User: The target is an HTH luxR-type domain-containing protein from Runella, possibly just one domain of it: MTPRDKFFEYDGQRISYREGEVLLACAQGLTIEQTAKKLFISQHTVKTHREKLRLRFSLQGYTKLVWFATKLQPELEKWIK

The starting nanobody is: QVQLQESGGGLVQAGGSLRLSCAASGSVSSNNLEGWYRQAPGKQRELLASIFSDGDTDYADSVKDRFTISRDNAKNTVYLQINSLKPEDTAVYYCNSLQFGADYSVARYWGQGTQVTVSS

A model of the two together, with the target as the first chain:
Amino acid sequence: MTPRDKFFEYDGQRISYREGEVLLACAQGLTIEQTAKKLFISQHTVKTHREKLRLRFSLQGYTKLVWFATKLQPELEKWIK
Amino acid sequence: QVQLQESGGGLVQAGGSLRLSCAASGSVSSNNLEGWYRQAPGKQRELLASIFSDGDTDYADSVKDRFTISRDNAKNTVYLQINSLKPEDTAVYYCNSLQFGADYSVARYWGQGTQVTVSS
Repeated sequence: MTPRDKFFEYDGQRISYREGEVLLACAQGLTIEQTAKKLFISQHTVKTHREKLRLRFSLQGYTKLVWFATKLQPELEKWIK
Repeated sequence: QVQLQESGGGLVQAGGSLRLSCAASGSVSSNNLEGWYRQAPGKQRELLASIFSDGDTDYADSVKDRFTISRDNAKNTVYLQINSLKPEDTAVYYCNSLQFGADYSVARYWGQGTQVTVSS
């Protein structure tokens, strides 16, 4: 099984490989546009990933999503590499 | 632009306390996330505590009952009270500010750091 087929588990919930990459971009302070360019996906797709993560982890607003991303950043960096 | 100025570090005996301050100046937004990190020699920078513009806080488990983050919005200053200090708390402590725009943009700013040294 490759890293892209695995999920990162946090608090009983799953984070896909692509969702992890979007979270790392959030932790790095990248905008939606910058994230889309870095990952070679549309801005709409980035927004969708961010919204799904916010709903899954009950993160109210973008500020909480960025906080969540910075909290997970060390483990995600190891996992994504 | 936002500038962050840290203060309050120093040499302290084990069991002692310090209060670190992070004063923000410049174009500080009302929607922000402030945090304190530390980095010991040879270690990765670690997030210790966060405080949101709405007052919510979060703490790393390693410091949860010893550290307290707070803010004074009138002074644009965030504090980290660090109690019951141990030699393993010796590190450079950094404040960090994330400033959020309505377009989902984020600007990240770091202070220069303040040294905390805990002697046994």

Where is the site?

Reply: It is mostly helical, taking in target residues Cys26 to Gly29, Arg50, much of Tyr62 to Lys71, Glu77 and Lys78. Numbering is sequential along each chain, not an antibody scheme. All structures and outcomes here are computed predictions and may not reflect real binding. Each round makes substitutions in the template, the best nanobody so far, and is compared with it.

User: What happens with Phe52Tyr in CDR2 and Ser105Asp in CDR3?

Reply: The starting design has no reliable pose, so neither old residue has known contacts. The pair underperforms in silico and is dropped. The variant has no reliable pose either, leaving no structural explanation.

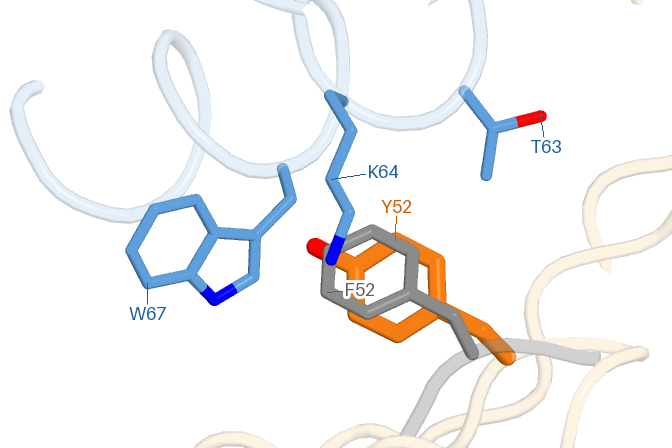
Phe52Tyr beside target Thr63, Lys64 and Trp67, with the old side chain gray, the new one orange and target residues blue. These views use one predicted model apiece and draw its polar contacts as dashes; the text follows the consensus of the predictions, so the two can differ.

User: And Leu98Tyr in CDR3?

Reply: Leu98 likewise has no contacts to go on. The variant is predicted to bind better and becomes the template. A pose emerges in which Tyr98 hydrogen-bonds to the backbone of target Ala27 and rests against Ala27, Val66 and Thr70. Tyrosine probably suits this spot because its ring covers nonpolar surface while its hydroxyl can reach a backbone partner.

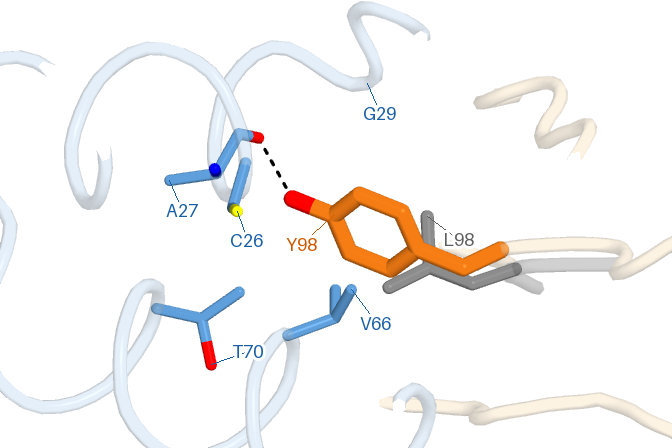
Leu98Tyr with target Cys26, Ala27, Gly29, Val66 and Thr70.

User: What about Phe52His with Arg108Lys?

Reply: Phe52 lies against target Thr63, Lys64 and Trp67, while Arg108 in CDR3 touches Gln28 and hydrogen-bonds to the backbone of Ala27 and Gln28. The combination is predicted to be harmful and is set aside. No dependable pose remains. Histidine may be too polar for the patch under Phe52, but the two effects cannot be separated.

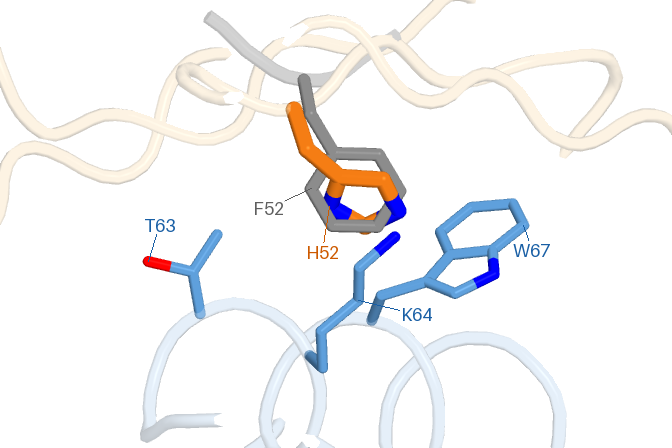
Phe52His with target Thr63, Lys64 and Trp67.

User: How does Arg108Val fare?

Reply: It gives up arginine's hydrogen bonds to target Ala27 and Gln28. The modelled interface improves, and this is the new template. Val108 only grazes Gln28 and Gly29. Elsewhere, binder Gln44 gains a backbone hydrogen bond with target Pro74 and contact with Lys78, while binder Asp56 loses its salt bridge to target Lys64. The nanobody may settle differently without the arginine, since valine's own contacts do not explain the gain.

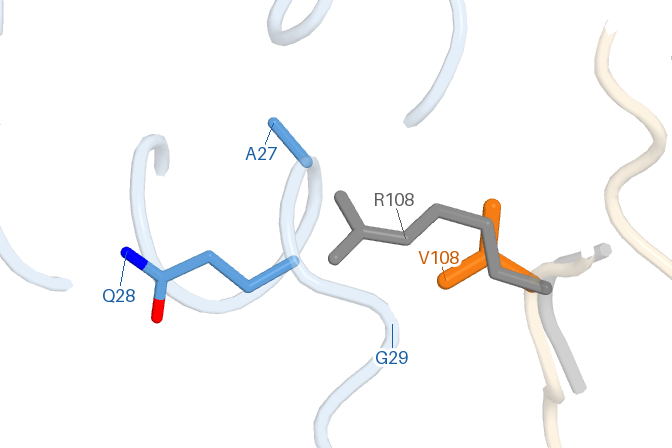
Arg108Val with target Ala27, Gln28 and Gly29.

User: What does Phe52Tyr do alone?

Reply: It adds a hydroxyl to the ring that meets target Thr63, Lys64 and Trp67. The variant is predicted to bind much more weakly, so Phe52 stays. The pose becomes uncertain, suggesting that this patch has little room for an added polar group.

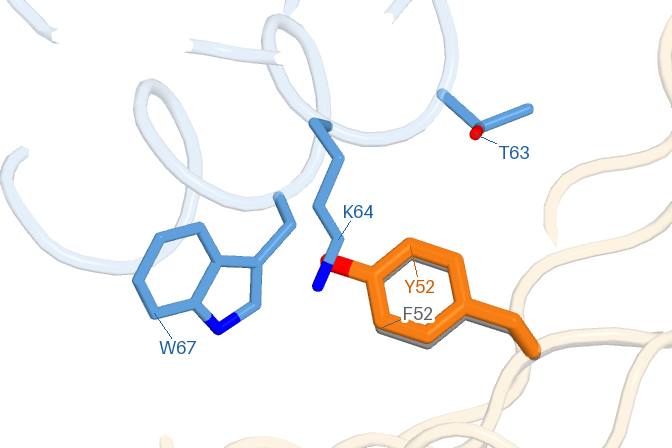
Phe52Tyr against target Thr63, Lys64 and Trp67.

User: And Ser50Ala with Tyr98Asp?

Reply: Ser50 in CDR2 brushes target Trp67, and Tyr98 engages Ala27, Val66 and Thr70. The pair underperforms badly in silico and is discarded. No convincing pose survives. Putting a short, charged side chain on that largely nonpolar surface is the likelier cause, though it is not isolated.

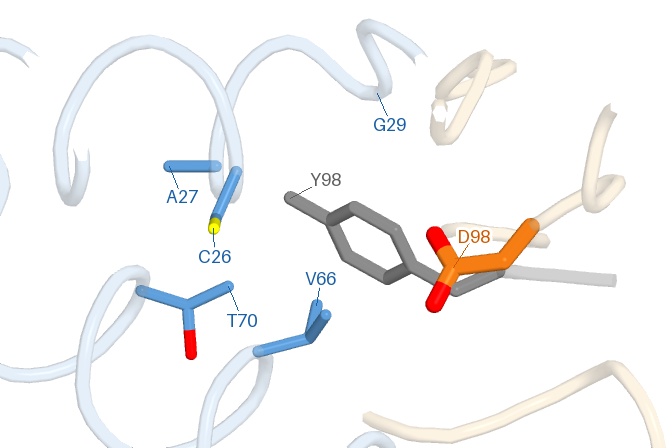
Tyr98Asp laid onto the earlier design's pose, with target Cys26, Ala27, Gly29, Val66 and Thr70.

User: What of Tyr98Ser, Phe100Val and Val108Ile?

Reply: Tyr98 sits at target Ala27, Val66 and Thr70, Phe100 covers Tyr62, Thr63 and Val66, and Val108 skims Gln28 and Gly29. The modelled interface deteriorates sharply, so the template stands. The variant cannot be placed with confidence, plausibly because smaller side chains cannot fill the space of the CDR3 rings.

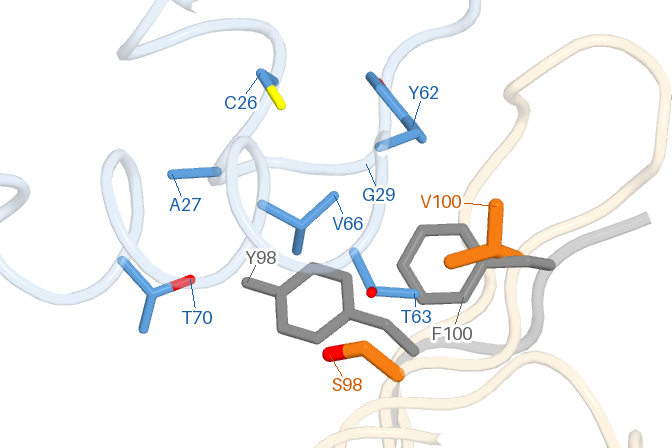
Tyr98Ser and Phe100Val with target Ala27, Tyr62, Thr63, Val66 and Thr70.

User: How about Asn31Tyr in CDR1?

Reply: Asn31 makes only glancing contact with target Thr63. The change is predicted to bind worse and is not kept. Tyr31 actually sits more fully against Thr63, so the contacts do not account for the result.

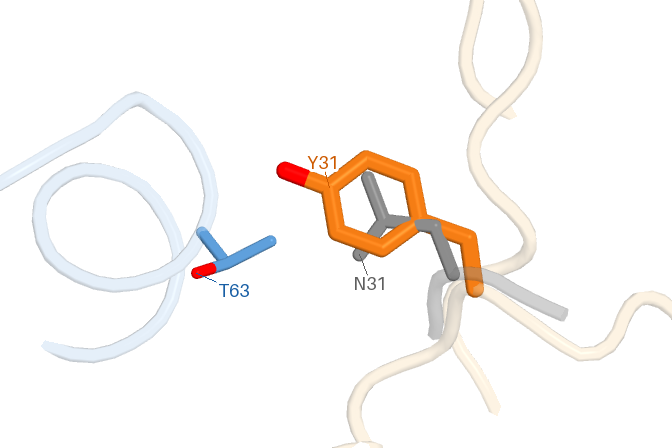
Asn31Tyr beside target Thr63.

User: And Asp58Asn, Tyr104Arg and Val108Trp?

Reply: Asp58 in CDR2 leans on target Trp67, Tyr104 in CDR3 meets Ile32 and Tyr62, and Val108 lies at the edge of Gln28 and Gly29. This set is predicted to be very harmful and is dropped. There is no trustworthy pose. Tryptophan's bulk could be responsible, as could the shift toward positive charge near a site bearing lysines and arginine.

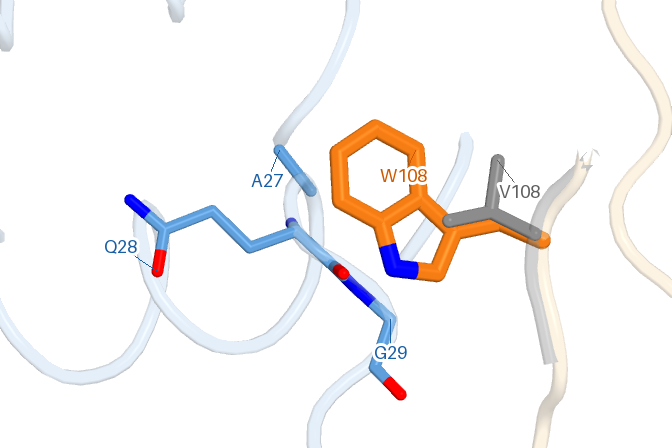
Val108Trp laid onto the earlier design's pose, with target Ala27, Gln28 and Gly29.

User: What happens with Tyr104His and Val106Ala?

Reply: Tyr104 contacts target Ile32 and Tyr62, and Val106 contacts Gly29 and Tyr62. The variant outperforms the template in silico and replaces it. His104 keeps Tyr62, loses Ile32 and hydrogen-bonds through its backbone to Arg50, while Ala106 just brushes Gly29 and Tyr62. Smaller side chains may let the loop sit more comfortably, though neither can take sole credit.

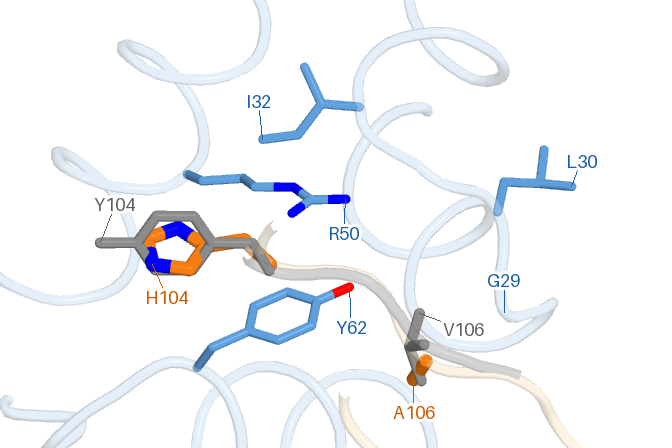
Tyr104His and Val106Ala with target Gly29, Leu30, Ile32, Arg50 and Tyr62.

User: And Phe100Tyr?

Reply: Phe100 spans target Tyr62, Thr63 and Val66. Predicted binding is far worse, and phenylalanine is retained. Tyr100 keeps only Tyr62, so the hydroxyl probably pushes the ring out of a snug nonpolar seat.

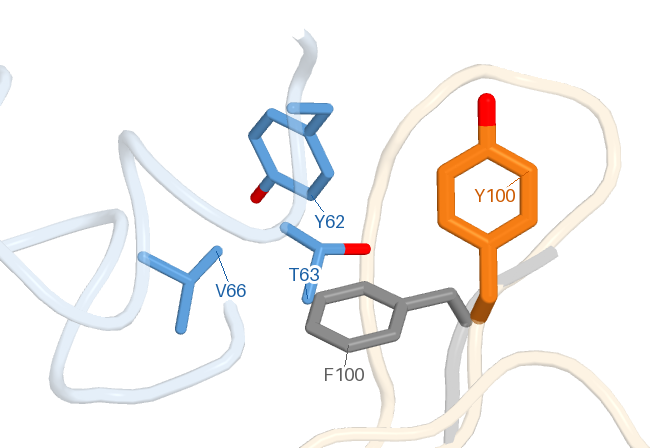
Phe100Tyr with target Tyr62, Thr63 and Val66.

User: What about Asp56Ser, Asp58Gly and Tyr98Gly?

Reply: Asp56 lightly touches target Lys64, Asp58 meets Trp67, and Tyr98 bridges Ala27, Val66 and Thr70. Together they underperform by a wide margin in silico, and none is kept. No firm pose is left. Losing the tyrosine side chain is a likely contributor, and the glycines may also loosen the binder.

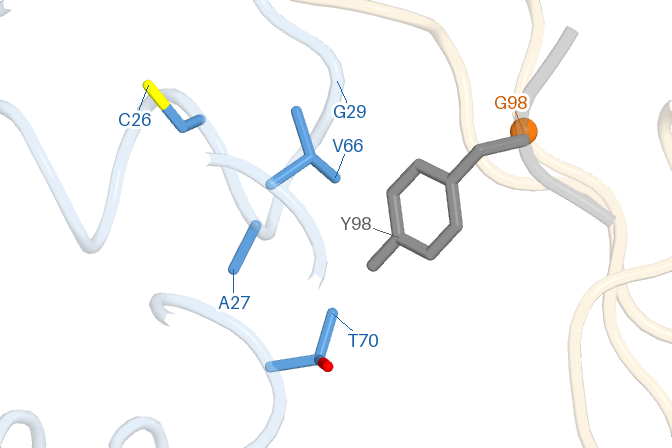
Tyr98Gly laid onto the earlier design's pose, with target Cys26, Ala27, Gly29, Val66 and Thr70.

User: How do Tyr98Leu and Ala106Val fare?

Reply: Both restore starting residues, replacing Tyr98 with its hydrogen bond to target Ala27, and Ala106 with its light touch on Gly29 and Tyr62. The variant is predicted to bind much more weakly and is rejected. Val106 regains fuller contact, but Leu98 loses Ala27 and scarcely reaches Val66 and Thr70. Given the earlier Leu98Tyr round, position 98 probably explains much of the loss.

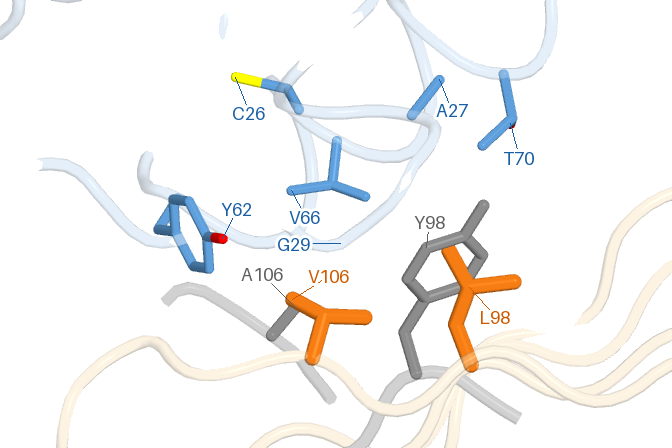
Tyr98Leu and Ala106Val with target Ala27, Gly29, Tyr62, Val66 and Thr70.

User: And Leu33Val in CDR1?

Reply: Leu33 nestles against target Val66 and Trp67. The modelled interface deteriorates greatly, so leucine stays. The pose is no longer dependable. Valine is also hydrophobic but shorter, which suggests that reach and shape matter here.

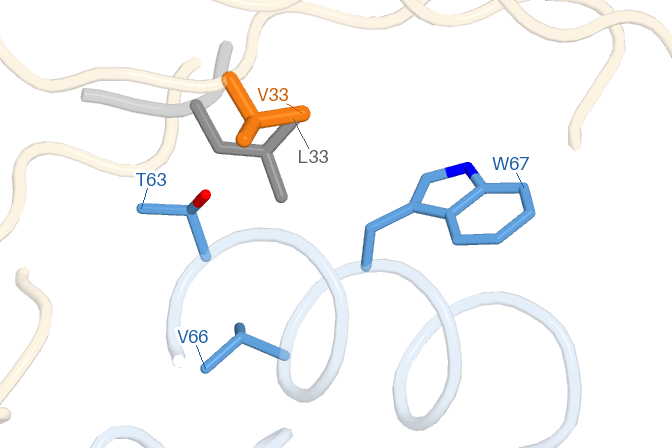
Leu33Val with target Thr63, Val66 and Trp67.

User: What of Asp56Leu, His104Asp and Ala107Lys?

Reply: Asp56 grazes target Lys64, His104 contacts Tyr62 and hydrogen-bonds to Arg50, and Ala107 has no steady partner. The set is predicted to be helpful and becomes the template. Leu56 still grazes Lys64, Asp104 keeps Tyr62 but loses the Arg50 bond, and Lys107 finds no lasting contact. Binder Asp58 gains a salt bridge to target Lys71, which may explain the gain, though no single substitution can be credited.

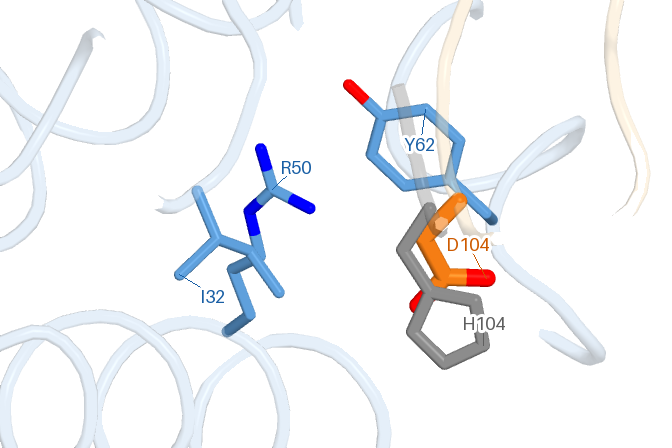
His104Asp with target Ile32, Arg50 and Tyr62.

User: And Phe52Glu, Phe100Leu and Ala106Ile?

Reply: Phe52 covers target Thr63, Lys64 and Trp67, Phe100 covers Tyr62, Thr63 and Val66, and Ala106 skirts Gly29 and Tyr62. The variant is predicted to bind far worse and is discarded. It has no reliable pose. Glutamate could in principle pair with Lys64, but that probably cannot offset losing both rings.

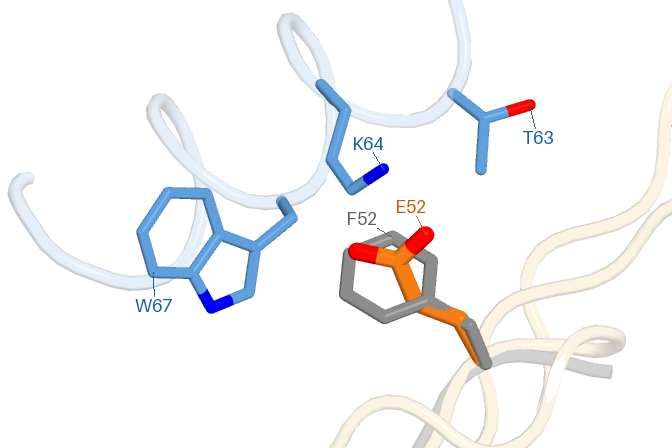
Phe52Glu laid onto the earlier design's pose, with target Thr63, Lys64 and Trp67.

User: What happens with Asn31Ser and Leu33Ser?

Reply: Asn31 brushes target Thr63, and Leu33 rests on Val66 and Trp67. The pair is predicted to be strongly harmful, leaving the template unchanged. No confident placement remains. As with valine, a shorter residue at 33 probably leaves that hydrophobic surface uncovered, although Asn31Ser may contribute.

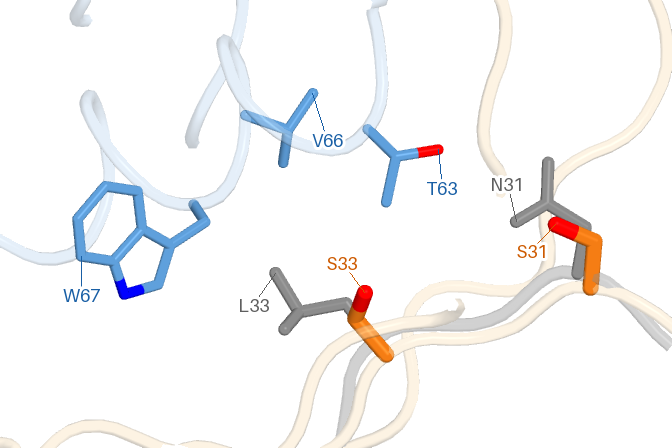
Leu33Ser and Asn31Ser laid onto the earlier design's pose, with target Thr63, Val66 and Trp67.

User: Which design is best overall?

Reply: The one carrying Asp56Leu, Leu98Tyr, Tyr104Asp, Val106Ala, Ala107Lys and Arg108Val. It far outperforms the start in silico, with a moderately confident interface.

Its sequence is: QVQLQESGGGLVQAGGSLRLSCAASGSVSSNNLEGWYRQAPGKQRELLASIFSDGLTDYADSVKDRFTISRDNAKNTVYLQINSLKPEDTAVYYCNSYQFGADDSAKVYWGQGTQVTVSS

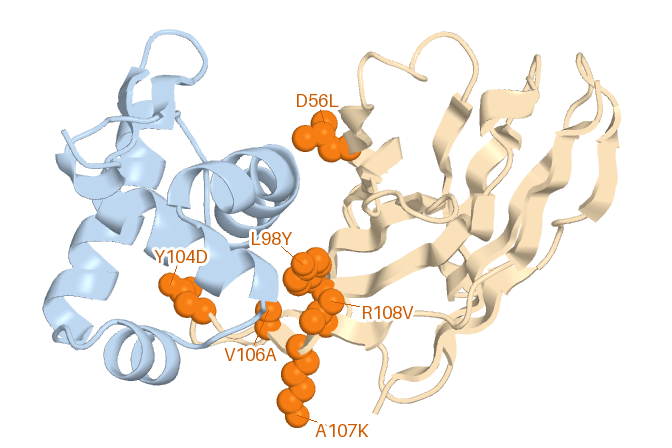
The whole final complex, with the target pale blue, the binder pale orange and side chains that differ from the start as orange spheres.

User: What does this target want from a binder?

Reply: The predictions favor closely fitted hydrophobic side chains over the target helix from Tyr62 to Lys71. On the binder, that means leucine at 33 against Val66 and Trp67, and phenylalanines at 52 and 100 on either side of Thr63. Position 98 favors tyrosine, which covers Val66 and Thr70 and hydrogen-bonds to the Ala27 backbone. Binder Leu47 in the framework adds contact with target Thr70 and Lys71, and binder Asp58 touches Trp67 and pairs with Lys71.

At the binder's margins, the predictions favor valine over arginine at 108. They accept histidine or aspartate at 104 and alanine at 106, though only as seen in combinations. They argue against adding a hydroxyl at 52 or 100, shortening 33, giving up the tyrosine at 98, or putting tyrosine at 31.